Q: The target is a MaoC-like domain-containing protein from Actinomycetes, possibly one domain of it: MSARIEVRVGDVIAAGPRRTGYPEWNRFAAVNDEFVPIHMDDDEGRRAGYPGAIAMGRLQWSYAHRMLREWQPGARVVALALQFRGPTLRGALFDVKARVTEVREEAGDRVVDLALWIEDEAGTVLAPGTATVAVPARRRDGRASAAEDQR

The starting nanobody, numbered sequentially along its chain, is: QVQLVESGGGLAKPGGSLRLSCVATGTFNFIGDAGWYRQAPGKDRELVAEIANDGSTVYADSVKGRFTISRDDAKNAVYLQMSDLKSEDTAVYYCNIEGFSFDPDIVLLRDYWGQGTRVTVSS

A model of the two together, with the target as the first chain:
Amino acid sequence: MSARIEVRVGDVIAAGPRRTGYPEWNRFAAVNDEFVPIHMDDDEGRRAGYPGAIAMGRLQWSYAHRMLREWQPGARVVALALQFRGPTLRGALFDVKARVTEVREEAGDRVVDLALWIEDEAGTVLAPGTATVAVPARRRDGRASAAEDQR
Amino acid sequence: QVQLVESGGGLAKPGGSLRLSCVATGTFNFIGDAGWYRQAPGKDRELVAEIANDGSTVYADSVKGRFTISRDDAKNAVYLQMSDLKSEDTAVYYCNIEGFSFDPDIVLLRDYWGQGTRVTVSS
Repeated sequence: MSARIEVRVGDVIAAGPRRTGYPEWNRFAAVNDEFVPIHMDDDEGRRAGYPGAIAMGRLQWSYAHRMLREWQPGARVVALALQFRGPTLRGALFDVKARVTEVREEAGDRVVDLALWIEDEAGTVLAPGTATVAVPARRRDGRASAAEDQR
Repeated sequence: QVQLVESGGGLAKPGGSLRLSCVATGTFNFIGDAGWYRQAPGKDRELVAEIANDGSTVYADSVKGRFTISRDDAKNAVYLQMSDLKSEDTAVYYCNIEGFSFDPDIVLLRDYWGQGTRVTVSS
């Protein structure tokens, strides 16, 4: 059972620093049938104009999705968009962060808009974006069972 | 824009069967997680069944063993086979679909809902 947590404009959340490489990327490729050379081989990344192999945009997006779900258990992610402007290299540290930009009530749900972004260790924004989550007044929507997130 | 078209509702007798269909059209690359929800008059909307992109499913306790959710990604469709219908299954049923859209540099998920299809189970 989740208690409704007070959410205010200006609140900041972060997933915490993370590194990924071929183990994470290959697992994601196998699950999503996304076998693209620039994610699998440093030489292919360089041929594409990067310093080496780069992380998949969809994988990086999935970390943002997880962060939102963990921040507000029981919430439904209504929208989540990221625009990738810079690569995340193999083994590089990155963090997903967000700031609450609006809070409103719609049909008994608390609806929260956020700005979010992925940044590297130096604080350079690799991917800006936006999100909207709906937090029900009570735990009555089935998409957001917190008990099923333990893996 | 994405549009969901629901069909298959109607009147059934107790113990009967119905099959609901939800077809998504519009500008998106594929369906992520999808599900069926229902709302009886005067009650809150509740989950009936959910099916993830990988095919895994979750069912409300009240429908386990009687309802089956499935998906056909080639048709962008989600189905709910309802068997052994009971009067308490009477409700408006809503399809819910996550739509993923990819541009070269953009990844977007958006949540979509159908208009609803009525199911009535009565003697």

A: Every structure and binding outcome here comes from prediction, and nothing is measured.

Q: Is the variant with D33→P, in the binder's CDR1, predicted to bind more strongly or more weakly than the starting design?

A: More weakly. Neither version has a reliable placement on the target, so no contact explains the drop.

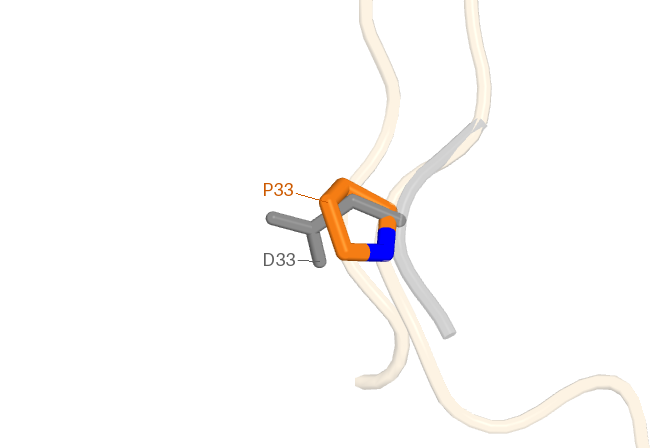
D33→P, with the old binder overlaid on the new pose, the old side chain gray and the new orange, and no target residue (blue in these close-ups) near enough to draw. Here and below, any dashes link polar atoms that lie close in one sampled model; the discussion ignores those that don't recur across predictions.

Q: Is V107→W, in CDR3, favourable for predicted binding?

A: Unfavourable. A small branched side chain becomes a bulky aromatic one, and the binding position remains uncertain.

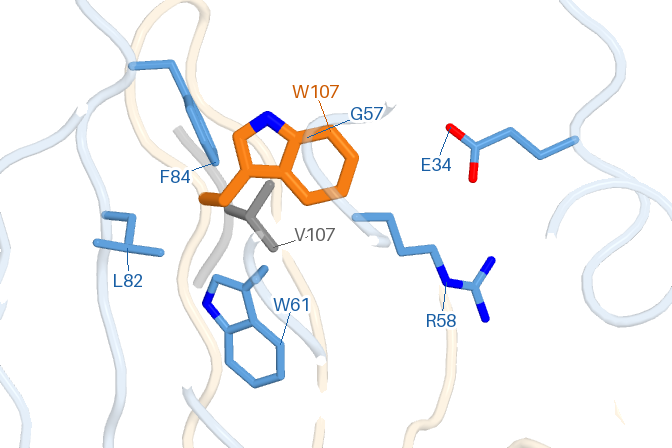
V107→W, with target residues including R58, W61, L82 and F84.

Q: Does F100→Y, in CDR3, sacrifice predicted binding strength?

A: No, strength is about preserved. The tyrosine rests against the target's W61, a plausible aromatic pairing, but brings no clear advantage. The starting design stays the best so far.

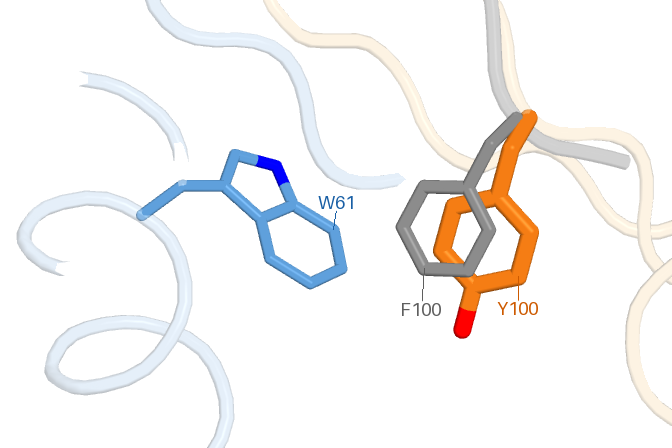
F100→Y, with the target's W61.

Q: Is the A34→L variant, changed in CDR1, expected to be stronger or weaker?

A: Weaker. Leucine adds hydrophobic bulk, but with no dependable pose the cause is unclear.

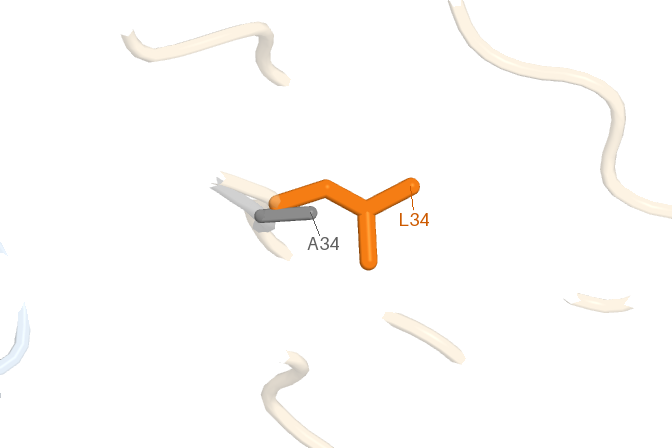
A34→L, with the old binder overlaid on the new pose and no target residue near enough to draw.

Q: How does R110→Y, in CDR3, affect modelled binding?

A: Unfavourably. Trading a positive charge for an aromatic ring leaves the nanobody without a settled position.

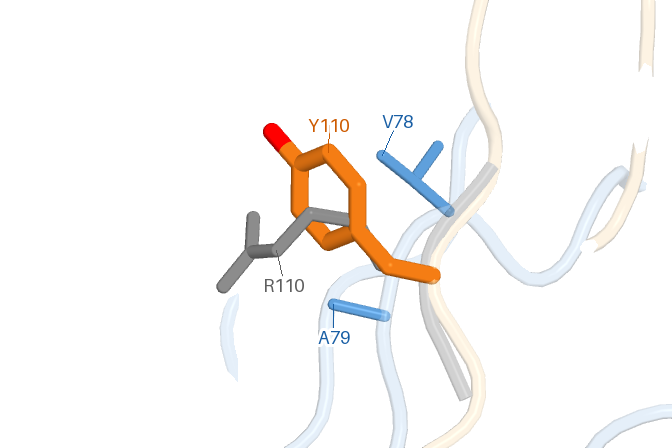
R110→Y, with the target's V78 and A79.

Q: Does E50→I, in CDR2, cost predicted strength?

A: Yes, it does. An acid gives way to a hydrophobic side chain, though the placement is too uncertain to identify a lost interaction.

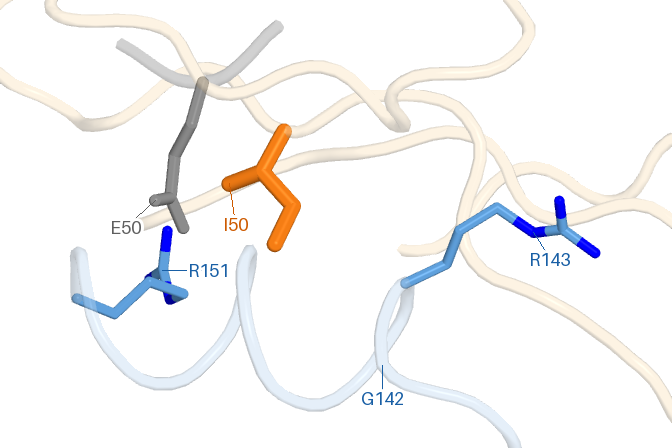
E50→I, with the target's G142, R143 and R151.

Q: Is the E98→H variant, changed in CDR3, a stronger or weaker binder in the predictions?

A: Weaker. This also removes a negative charge, and again there are no trustworthy contacts to compare.

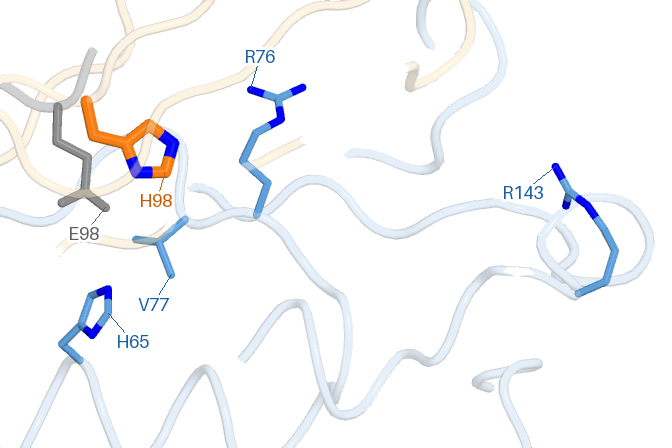
E98→H, with the target's H65, R76, V77 and R143.

Q: Is D111→E, in CDR3, predicted to be favourable or unfavourable?

A: Highly favourable, and the variant becomes the best design so far. Where there was no reliable pose, E111 now forms a salt bridge with the target's R76, lies against its V78, and hydrogen-bonds to V78 backbone to backbone. Both target residues sit in a strand. Glutamate has the same charge as aspartate with one more methylene, which may let it reach the arginine while the main chain pairs with the strand.

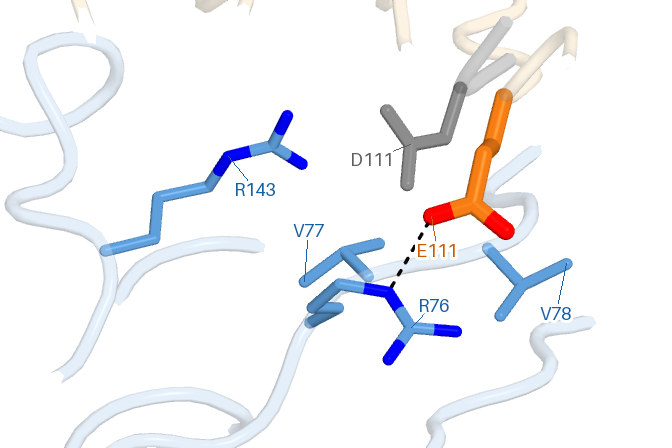
D111→E, with the target's R76, V77, V78 and R143.

Q: With E111 in place, does D33→P sacrifice predicted strength?

A: Yes, a great deal. The binder's D33 has no persistent target contact here, yet with proline the pose becomes unreliable. Proline restricts the backbone and removes its amide hydrogen, so it may distort CDR1. The lost charge could also matter.

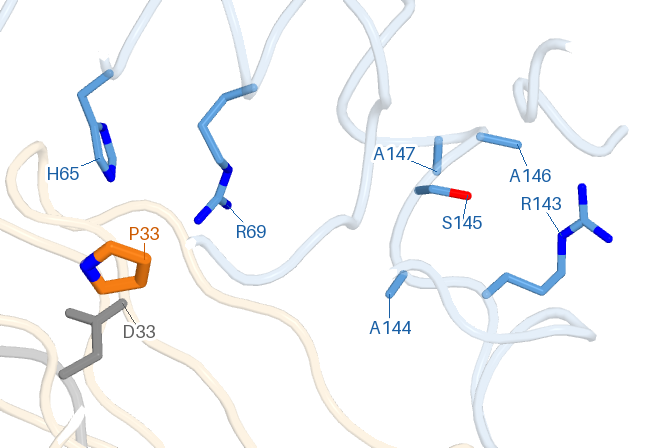
D33→P, with target residues including H65, R69 and R143.

Q: Is D54→G, in CDR2, expected to make a stronger or weaker binder than the best design so far?

A: Neither, about on par. The pose moves, but neither residue holds a contact with the target, which suggests this acid is dispensable. The change is not kept.

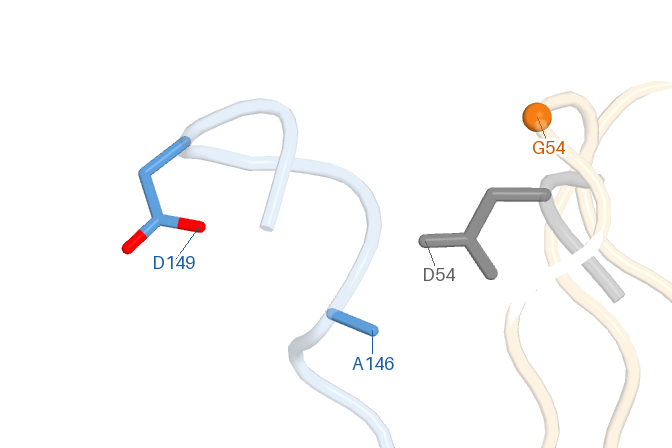
D54→G, with the target's A146 and D149.

Q: Is A34→E favourable for modelled binding?

A: Very unfavourable. Neither residue at this binder position keeps a target contact. The nanobody shifts, bringing its framework residues Y37 and W113 against the target's R76, but these gains cannot explain a drop. Since leucine also fares worse, position 34 may need a small side chain.

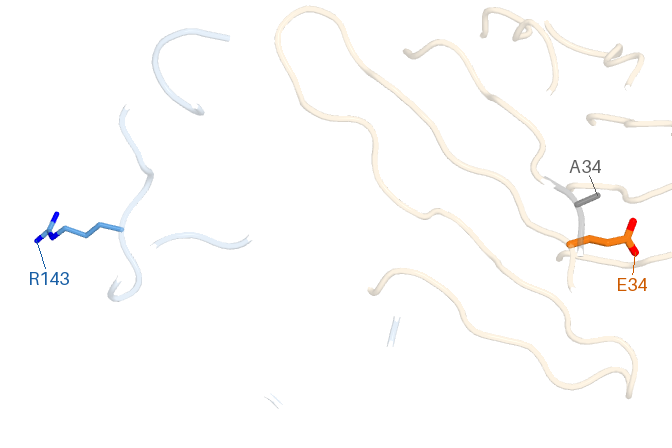
A34→E, with the target's R143.

Q: Does L108→Y, in CDR3, give up predicted strength?

A: Yes. Both side chains lie against A81 in the target's strand, but the pose shifts and the binder's V107 loses contact with the target's R58. The larger, more rigid ring may fit this spot less well.

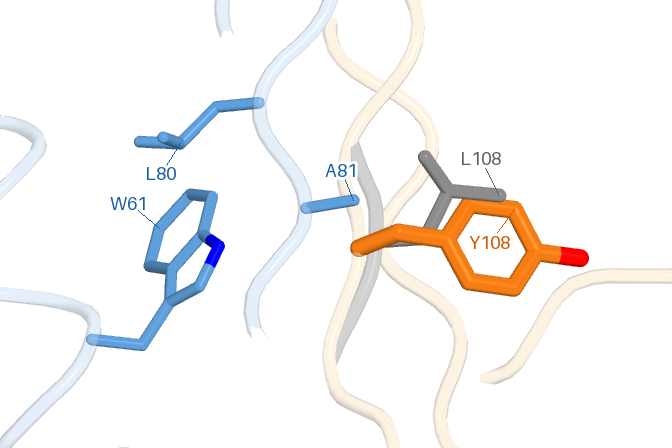
L108→Y, with the target's W61, L80 and A81.

Q: Is the D33→Q variant predicted to be stronger or weaker?

A: Weaker, though the drop is smaller than with proline. The pose moves, and glutamine, like the aspartate, has no lasting contact. Both replacements remove a negative charge, so that charge may be useful against this arginine-rich target.

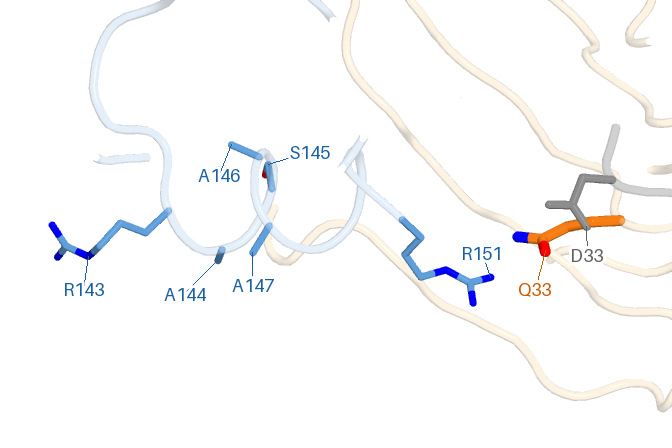
D33→Q, with target residues including R143, A146 and R151.

Q: Does F102→D, in CDR3, help or hurt computed binding?

A: Neither; it looks neutral and is not kept. Phenylalanine lies against R58 in the target's helix, whereas aspartate only grazes it. As the pose shifts, the binder's V107 also leaves R58. In exchange, the binder's E50 forms a salt bridge with the target's R69, and its Y37 and L47 meet the target's R76 and A147, respectively. The gains and losses may cancel.

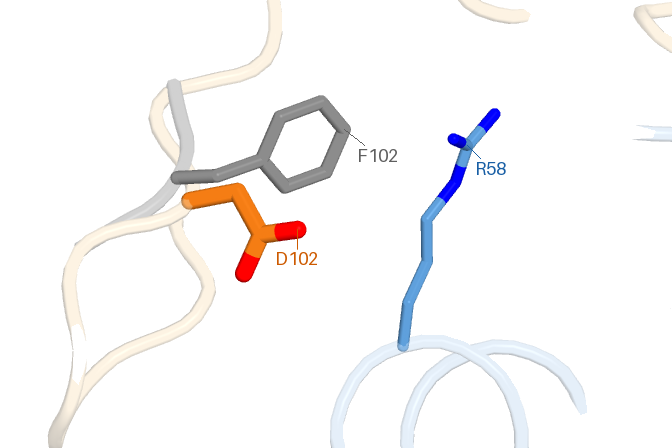
F102→D, with the target's R58.

Q: Does F100→V sacrifice predicted strength?

A: No, strength improves greatly, and this becomes the best design so far. Valine keeps the contact that phenylalanine makes with the target's W61, but the pose shifts. The binder's E50 gains a salt bridge with the target's R69, and its E98 settles against the target's H65 with a hydrogen bond, while its V107 loses R58.

The smaller side chain may let the nanobody sit better along this helix, which would fit the lack of gain from bulky tyrosine in the starting design. The E50 bridge alone is probably not enough, since it also appears with F102→D.

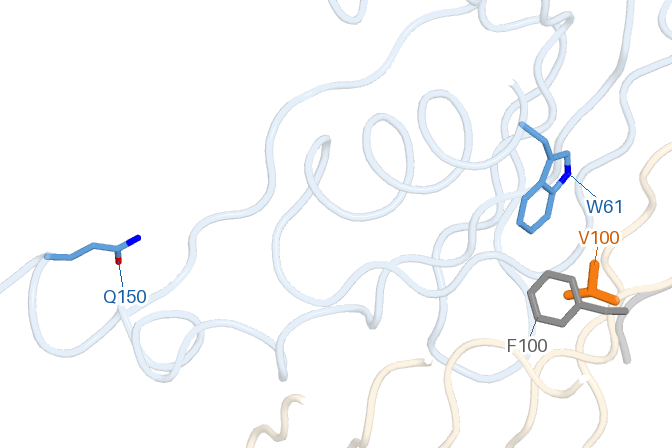
F100→V, with the target's W61 and Q150.

Q: Is D105→G, in CDR3, expected to be stronger or weaker than this E111 and V100 design?

A: Neither, about level, so D105 stays. Both residues make a backbone-to-backbone hydrogen bond with F84, in the target loop just past the strand. That bond needs no side chain, which probably explains the tolerance.

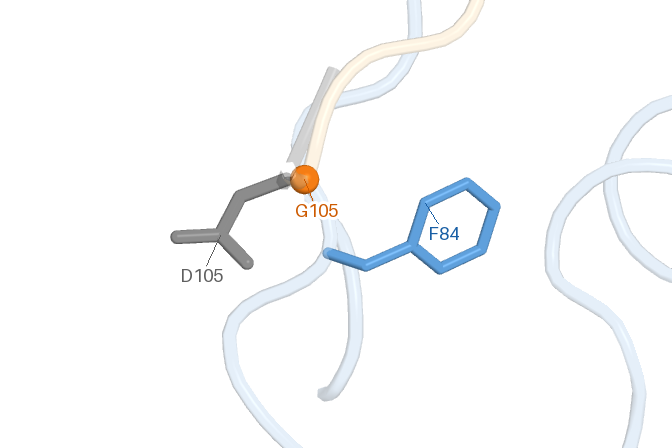
D105→G, with the target's F84.

Q: Is A52→K, in CDR2, favourable in the predictions?

A: It looks neutral and is not adopted. Alanine has no stable contact, while lysine puts a positive charge near the target's R69. Like charges repel, but the flexible side chain may limit the cost.

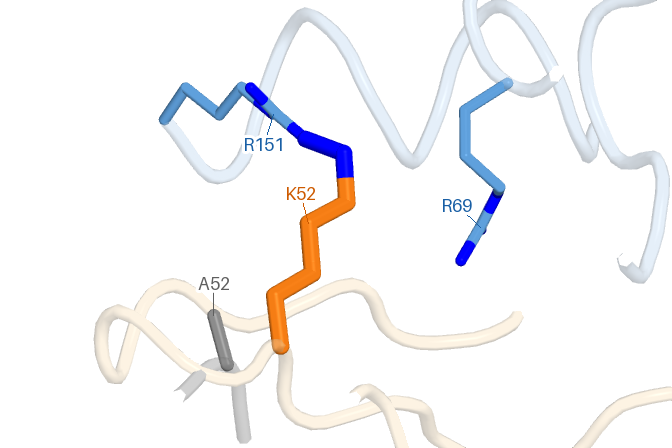
A52→K, with the target's R69 and R151.

Q: Does I106→L, in CDR3, cost predicted strength?

A: No, strength is about preserved. Either isomer rests on Q83 in the target's strand, suggesting that the branching matters little. The binder's D105 gains a hydrogen bond to Q83 involving the backbone, without clear benefit, so I106 stays.

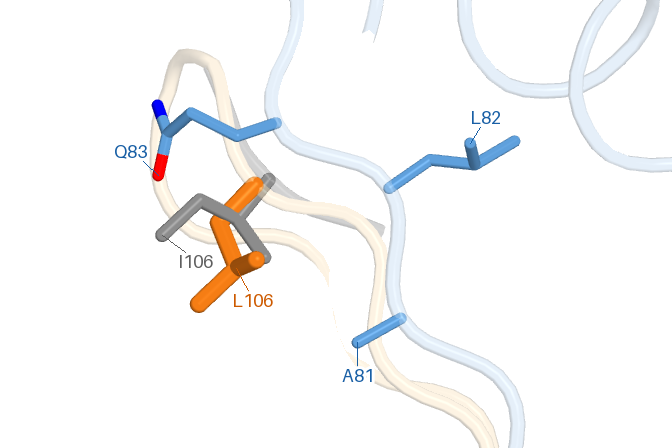
I106→L, with the target's A81, L82 and Q83.

Q: Which design is best overall?

A: The one carrying D111→E and F100→V. It has a confidently modelled interface and is predicted to bind far better than the start. Its sequence is: QVQLVESGGGLAKPGGSLRLSCVATGTFNFIGDAGWYRQAPGKDRELVAEIANDGSTVYADSVKGRFTISRDDAKNAVYLQMSDLKSEDTAVYYCNIEGVSFDPDIVLLREYWGQGTRVTVSS

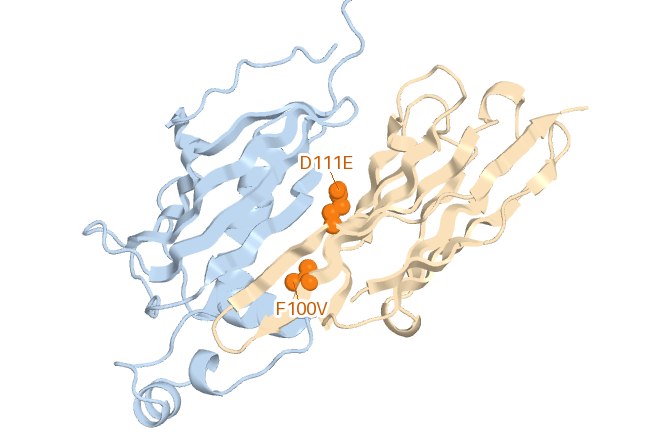
The whole final complex, with the target pale blue, the binder pale orange and the changed side chains, V100 and E111, as orange spheres.

Q: What does this target want from a binder?

A: The predictions favour a CDR3 that runs along the target's strand. The binder's E111, L109, V107 and D105 pair their backbones with the target's V78, L80, L82 and F84, respectively. Aliphatic side chains fill in around them: the binder's V107 meets the target's W61 and F84, its L108 covers A81, and its L109 lies against W61, V77, A79 and L80, although L109 itself is untested.

They also favour a compact hydrophobic residue at binder position 100, against the target's W61, and acids facing the target's basic and polar groups. Glutamate at 111 reaches the target's R76, which the binder's Y37 and W113 also touch. In the final model, the binder's D33 and E50 both form salt bridges with the target's R69, and its E98 hydrogen-bonds to H65. The binder's F30 and F102 cover the target's R58.

Binder positions 52, 54, 102, 105 and 106 tolerate the changes tried. The predictions argue against proline or glutamine at 33, larger residues at 34 and tyrosine at 108. They also disfavour tryptophan at 107, tyrosine at 110 and removing the acids at 50 or 98, though that evidence comes from variants with uncertain poses.